The target was a bacterial thiol peroxidase, an enzyme that reduces peroxides. Its binding site combined a largely hydrophobic N-terminal helix with neighbouring strands and loops, including an acidic stretch near the C-terminus.

Target sequence: MSLKIFLTALSVMATVTLQGKININTNGQLPGVGSVAPDFKAVRADLSEVSLSEFKGKRVVINIFPSIDTGVCAASVRRFNQEASSLDNTVVLCLSKDLPFAQARFCGAEGLDKVITVSAFRCDCFEKGYGLLMTDGPLKGLLARAVVVVDENGKIIYEELVPEITQEPNYEAAIAALK

The starting design was a 75-residue minibinder that met this site with two helices: SLMEMLRQLIRRLIRKMRSLRRVEERMRENARNGSEEERESLENQRRVIRNEIMKTMIQIILAIILIIMEYILSN

This is the structural model for those sequences.
């Protein structure tokens, strides 16, 4: 076996659970605290594109979830929207595979204006960098639940892959990384 | 490089160990006042995380072996 092929295999998928009963594999692993956050392009609710790199100089919280149309995902967006008002020089991105139209309806209905919803529906650049695409099971094609915090220099300072998709992320730990 | 890969694997192990600790804490809380359904869910979550930790530990060992082999072959 070539050393290069073996090293590529070291990027082995992660496994998360759905309702504690279904094991779901992802396409890779989170990049790791201390690494440069992989850039990606996503689509805002108004259909404009945004990249992670355009937020250089600001701290970025990336809240990742399967879909805005589920209760735990909605709760995470509301919680980060609440927390964002007390954070200086910080952008909160709520990222999913939902179409921008669904994200816009949710934010409009909830009155959420402190977070930016972004859609990864158009390209695979996010999941290639972050390893969060669920590759099997009933949620295949959606993103696993995670939080990644990026500092002003584009370096990851906090990451969490939530082991059970129906569980909320650790909000306190993510916010603590910013203090 | 192999050293950067090793560093990333160690950080991954630390993250997964924290996840395991959090699940085990929830299992202790469930033992006092939780349902059997939640117990089964938490036990599966622990098993999945323990398997992930085992895989990561194996990857770390292999990365160390590859680093040593690369050094030997370069000298």
């Amino acid at each position: 076996m070539s050393l290069k092929i073996f090293l590529t295999a070291l990027s082995v998928m992660a496994t998360v659970t759905l309702q504690g009963k279904i094991n779901i594999n992802t396409n890779g692993q989170l990049p790791g605290v201390g690494s440069v956050a992989p850039d990606f392009k996503a689509v805002r609710a108004d259909l404009s594109e945004v990249s992670l790199s355009e937020f250089k100089g600001k701290r970025v919280v990336i809240n990742i979830f399967p879909s805005i149309d589920t209760g735990v995902c909605a709760a995470s967006v509301r919680r980060f929207n609440q927390e964002a008002s007390s954070l200086d020089n910080t952008v909160v991105l709520c990222l999913s595979k939902d179409l921008p139209f669904a994200q816009a309806r949710f934010c409009g209905a909830e009155g959420l204006d402190k977070v930016i919803t972004v859609s990864a529906f158009r390209c695979d650049c996010f999941e290639k960098g972050y390893g969060l695409l669920m590759t099997d099971g009933p949620l295949k094609g959606l993103l696993a639940r995670a939080v990644v915090v990026v500092d002003e220099n584009g370096k990851i300072i906090y990451e969490e892959l939530v082991p059970e998709i129906t569980q909320e992320p650790n909000y306190e730990a993510a916010i603590a990384a910013l203090k | 490089s192999l050293m950067e890969m090793l560093r990333q694997l160690i950080r991954r192990l630390i993250r997964k160990m924290r996840s395991l600790r959090r699940v085990e804490e929830r299992m202790r809380e469930n033992a006092r006042n939780g349902s059997e359904e939640e117990r089964e869910s938490l036990e599966n979550q622990r098993r999945v995380i323990r398997n992930e930790i085992m895989k990561t530990m194996i990857q770390i060992i292999l990365a160390i072996i590859l680093i040593i082999m690369e050094y030997i072959l370069s000298n």

All structures were modelled, and each effect on binding came from a calculation rather than an experiment. Every step was compared with the parent sequence, the best design up to that point. Residues belong to the binder unless marked as the target's.

Step 1 introduced Glu52Arg + Gln59Leu in helix 2, and the predicted effect was strongly negative. Glu52 had rested against target Ala14 and hydrogen-bonded to target Thr15, while Gln59 had contacted target Leu10 and bonded to its backbone. The variant could not be placed reliably. Both the charge reversal and the loss of the amide could have broken hydrogen bonds, but their effects were not separated.

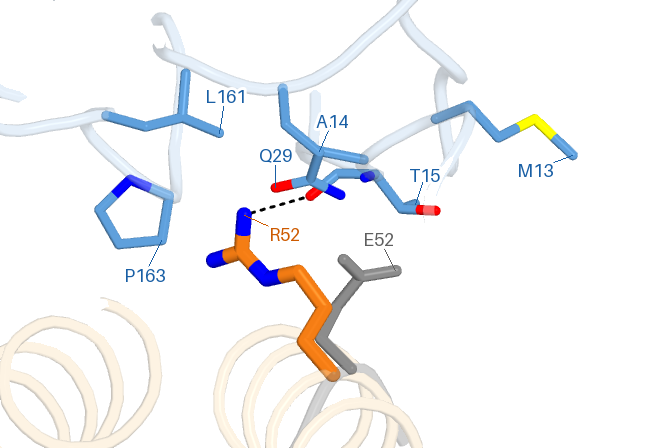
Glu52Arg near target Ala14 and Thr15, with the old side chain in gray, the new one in orange and target residues in blue. These views use one predicted model apiece and draw its polar contacts as dashes; only those that persist from model to model count as bonds in the text.

In step 2, Leu62Asp in helix 2 had a large negative predicted effect. Leu62 had only grazed target Phe6, yet the aspartate variant had no dependable binding mode. A carboxylate was probably costly to accommodate beside the target's hydrophobic helix.

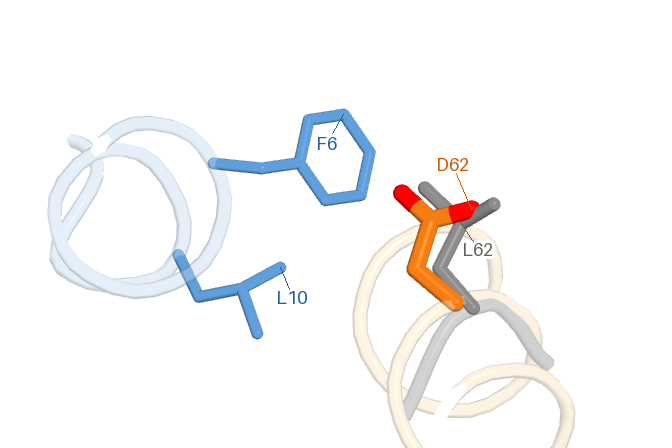
Leu62Asp, laid onto the parent's pose, with target Phe6 and Leu10.

Step 3 combined Val48Tyr + Glu52Thr + Lys55Asp, with a strongly negative predicted effect. In helix 2, Val48 had nestled against target Thr15 and Thr17, Glu52 had engaged target Ala14 and Thr15, and Lys55 had brushed target Met13. No convincing complex emerged. Added bulk, shortened reach or reversed charge could each have been responsible.

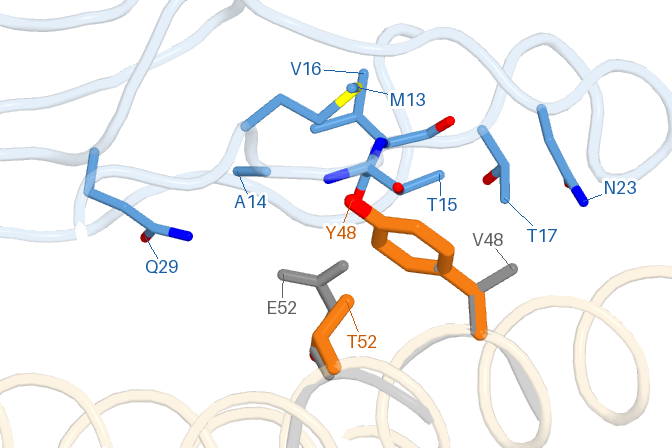
Val48Tyr + Glu52Thr, laid onto the parent's pose, with target Ala14, Thr15 and Thr17.

For Gln45Glu, in step 4, the predicted effect was again strongly negative. This helix 2 glutamine had lain against target Glu164. The variant's placement was uncertain, but because the substitution added charge while nearly preserving shape, repulsion between the two carboxylates was a likely cause.

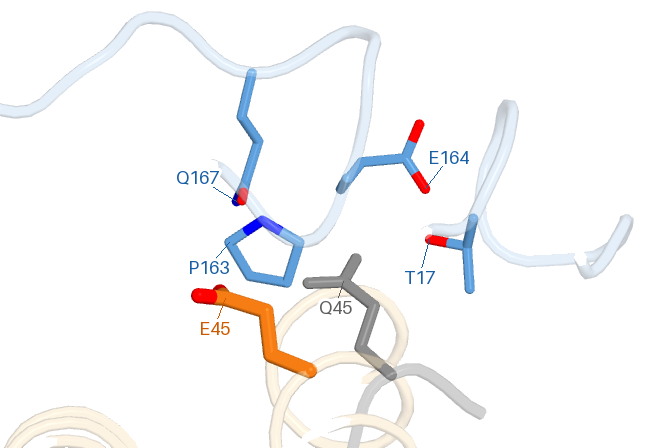
Gln45Glu with target Pro163, Glu164 and Gln167.

Step 5 paired Arg15Ser + Lys55Arg, and the predicted effect was positive. In helix 1, Arg15 had contacted target Leu30 and formed a salt bridge with target Glu159, which serine only just reached. Arg55 replaced lysine's glancing contact with a hydrogen bond to the backbone of target Met13, while Val48 lost contact with target Thr17. A guanidinium group suits backbone carbonyls, and the new bond may have outweighed the losses, although neither substitution was tested alone. Both entered the parent sequence.

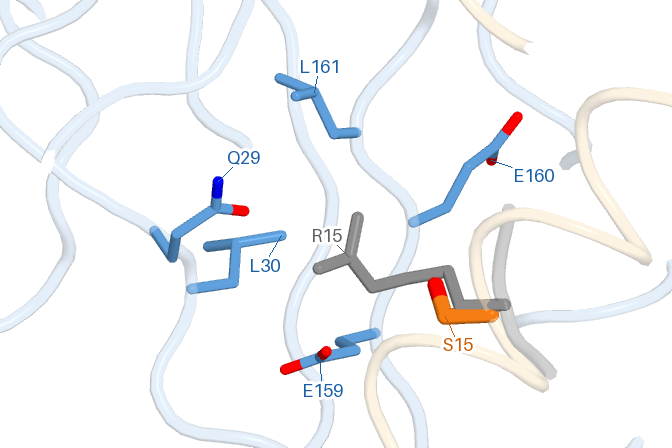
Arg15Ser with target Leu30 and Glu159.

Glu52Asn, in step 6, had a negative predicted effect. The parent's glutamate had lain along target Ala14 and Thr15 and hydrogen-bonded to the latter's backbone. The variant gave no reliable geometry; asparagine, neutral and one carbon shorter, may have been unable to maintain that bond.

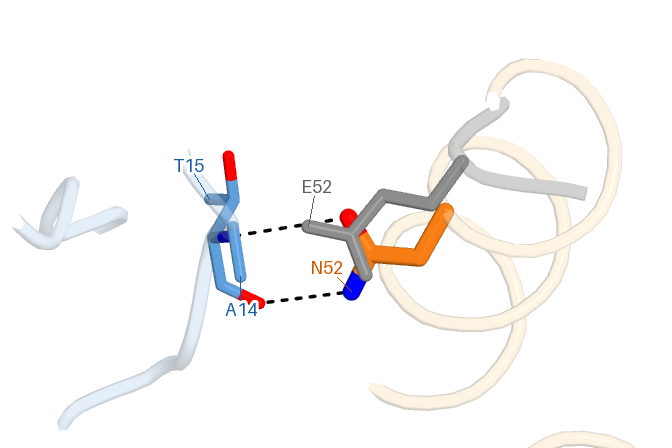
Glu52Asn with target Ala14 and Thr15.

Step 7 tested Lys16Tyr + Glu52Asn, whose predicted effect was also negative. It removed both Glu52 and a helix 1 lysine that had hydrogen-bonded to target Gln29. The new contacts could not be established, and Glu52Asn alone could have accounted for the decline.

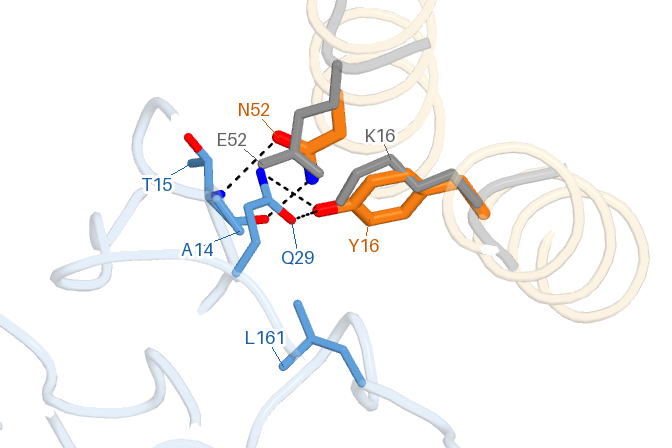
Lys16Tyr + Glu52Asn with target Ala14, Thr15 and Gln29.

In step 8, Gln8His + Lys16Tyr + Glu52Asn gave a negative predicted effect. Gln8, in helix 1, had made only marginal contact with target Pro31. Histidine there did not rescue the other two substitutions, and the complex remained poorly defined.

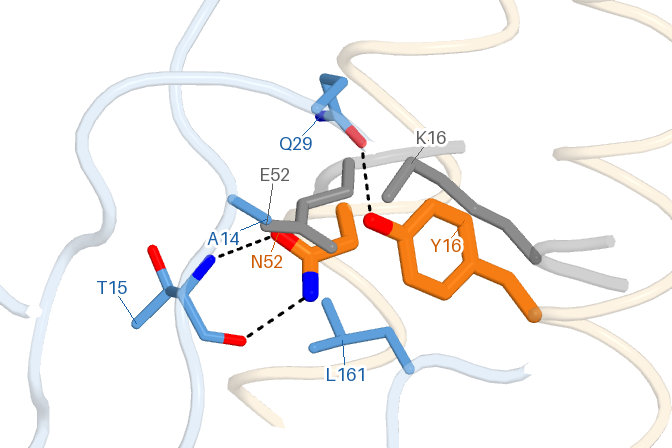
Lys16Tyr + Glu52Asn in the step 8 variant, with target Thr15, Gln29 and Leu161.

Step 9, Glu52Asn + Tyr71Arg, was likewise negative in its predicted effect. Tyr71, late in helix 2, had no persistent target contact, and the variant's position was unresolved. The common thread of steps 6 to 9 was the replacement of Glu52.

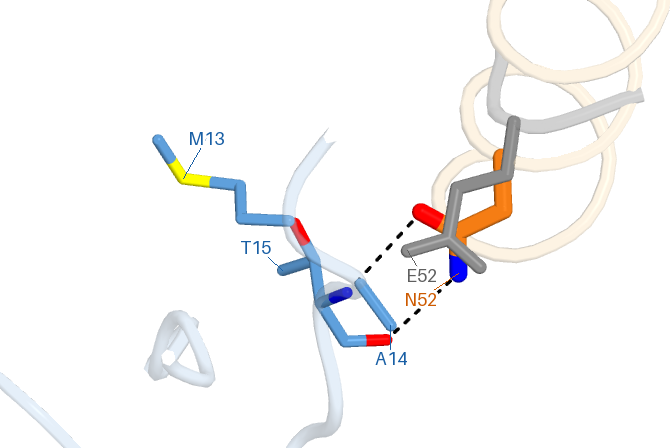
Glu52Asn in the step 9 variant, with target Met13, Ala14 and Thr15.

Step 10 introduced Lys16Tyr + Ile58Leu, with a positive predicted effect. Tyr16 exchanged lysine's hydrogen bond for light contacts with target Ala14, Gln29 and Leu161. Position 58, in helix 2, had no consistent contact before or after. Elsewhere, Gln8 met target Gly32, Ser19 met target Pro163, and Arg12 bonded to the backbone of target Leu30, whereas Gln45 parted from target Thr17 and Glu52 from target Ala14. Helix 1 may thus have settled more closely, although neither substitution could be credited alone. Both were carried forward.

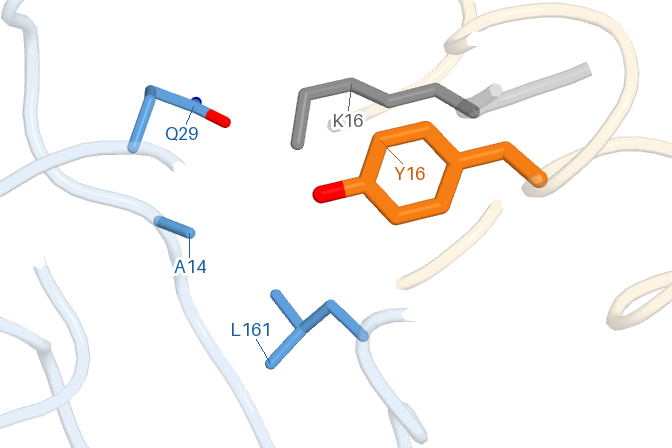
Lys16Tyr with target Ala14, Gln29 and Leu161.

For Met5Glu + Arg50Gln + Asn51Gln, in step 11, the predicted effect was positive, and all three were retained. Met5, in helix 1, had leaned on target Leu7, which glutamate merely skimmed. Positions 50 and 51, in helix 2, made no lasting contacts in either design. Arg12 gained a hydrogen bond to target Gln29 and Glu52 closed against target Ala14 and Thr15, while Arg55 lost its bond to target Met13. The substituted residues' own contacts did not explain the improvement.

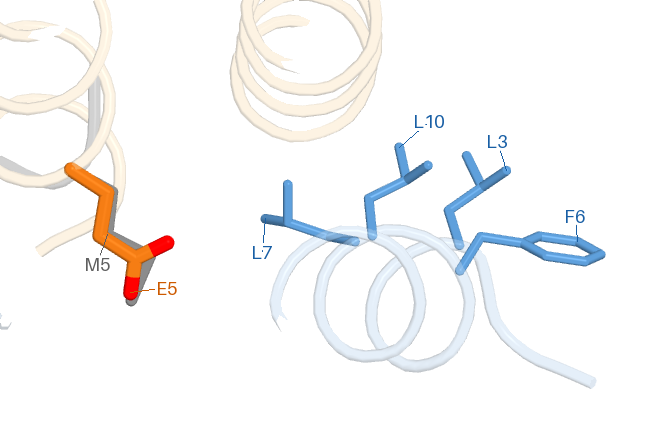
Met5Glu with target Leu3, Phe6, Leu7 and Leu10.

Step 12 made Glu52His + Arg55Asp, and a large negative predicted effect followed. Glu52 had held the backbone of target Thr15, while Arg55 had by then bonded to the backbone of target Leu10 and lain against target Leu10 and Met13. No trustworthy arrangement was found. Aspartate could not donate arginine's hydrogen bond, and histidine probably mimicked glutamate poorly, so either substitution may have contributed.

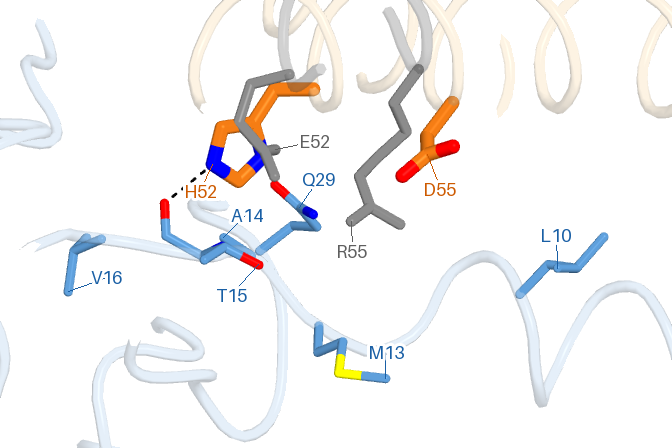
Glu52His + Arg55Asp with target Leu10, Met13 and Thr15.

Val48Leu, in step 13, had a strongly negative predicted effect. Valine had fitted against target Thr15 and Thr17, whereas the leucine variant could not be positioned with confidence. Consistent with the tyrosine in step 3, this strand surface seemed to need a compact, β-branched side chain rather than simply a hydrophobic one.

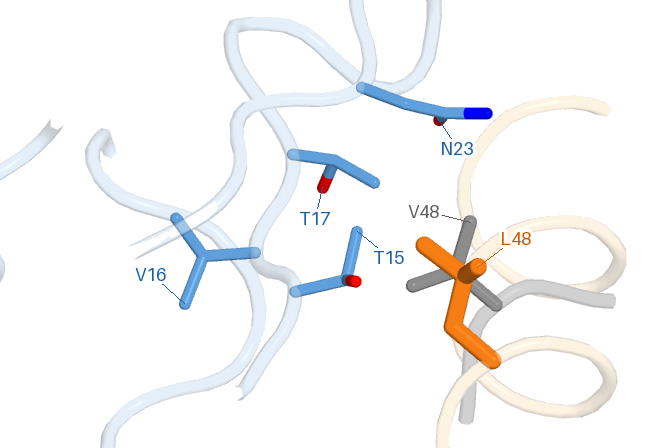
Val48Leu with target Thr15, Thr17 and Asn23.

In step 14, Ala63Leu had a positive predicted effect and joined the parent sequence. The helix 2 alanine had made no regular contact, but leucine lightly touched target Leu7. It may have extended the nonpolar surface facing the target's helix, although so faint a contact offered only a partial explanation.

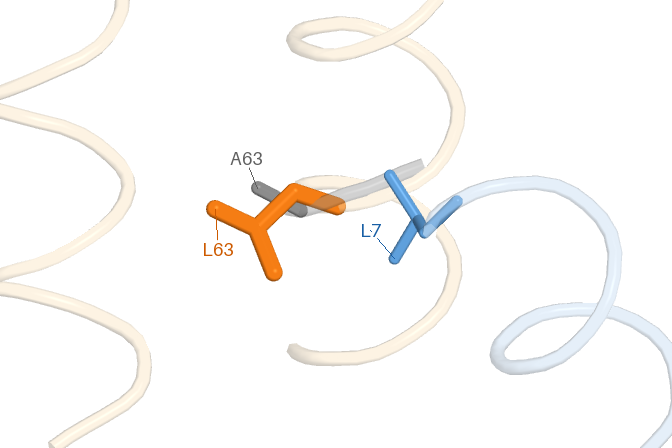
Ala63Leu with target Leu7.

Step 15 introduced Arg11Phe in helix 1; the predicted effect was positive, and the substitution was kept. Both side chains rested on target Val33, but an uncharged aromatic ring probably matched that nonpolar residue better. Arg22 also gained contact with target Asn170, while Asn44 lost its packing against target Gly20.

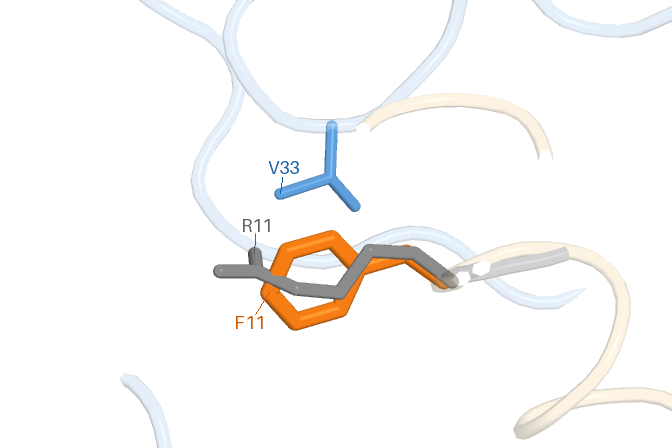
Arg11Phe with target Val33.

The best design carried Met5Glu + Arg11Phe + Arg15Ser + Lys16Tyr + Arg50Gln + Asn51Gln + Lys55Arg + Ile58Leu + Ala63Leu. Its interface was modelled with confidence, and its predicted binding was far better than that of the starting design.

Final sequence: SLMEELRQLIFRLISYMRSLRRVEERMRENARNGSEEERESLENQRRVIQQEIMRTMLQIILLIILIIMEYILSN

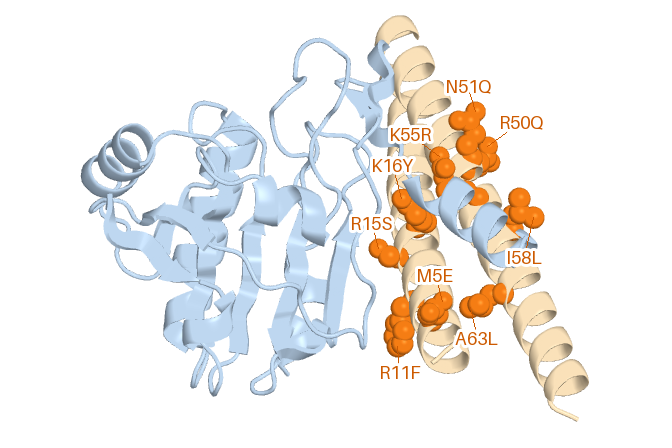
The final complex, with the target in pale blue, the binder in pale orange and side chains differing from the start as orange spheres.

Overall, the predictions favored a closely fitted middle of helix 2: neutral Gln45 beside target Glu164, compact Val48 on target Thr15 and Thr17, Glu52 bonding to the backbone of target Thr15, and the hydrogen-bond donors Arg55 and Gln59 near target Leu10. They also favored nonpolar partners for nonpolar patches, with Phe11 on target Val33 and Leu63 near target Leu7. In the final model, Leu58, Leu62, Ile65 and Leu66 covered the target's N-terminal helix, while Arg12, Arg22 and Arg26, never varied, engaged target Gln29, Glu160 and Gln167, respectively. The predictions disfavored acidic residues at binder positions 45 and 62, larger side chains at 48, and every variant that replaced Glu52.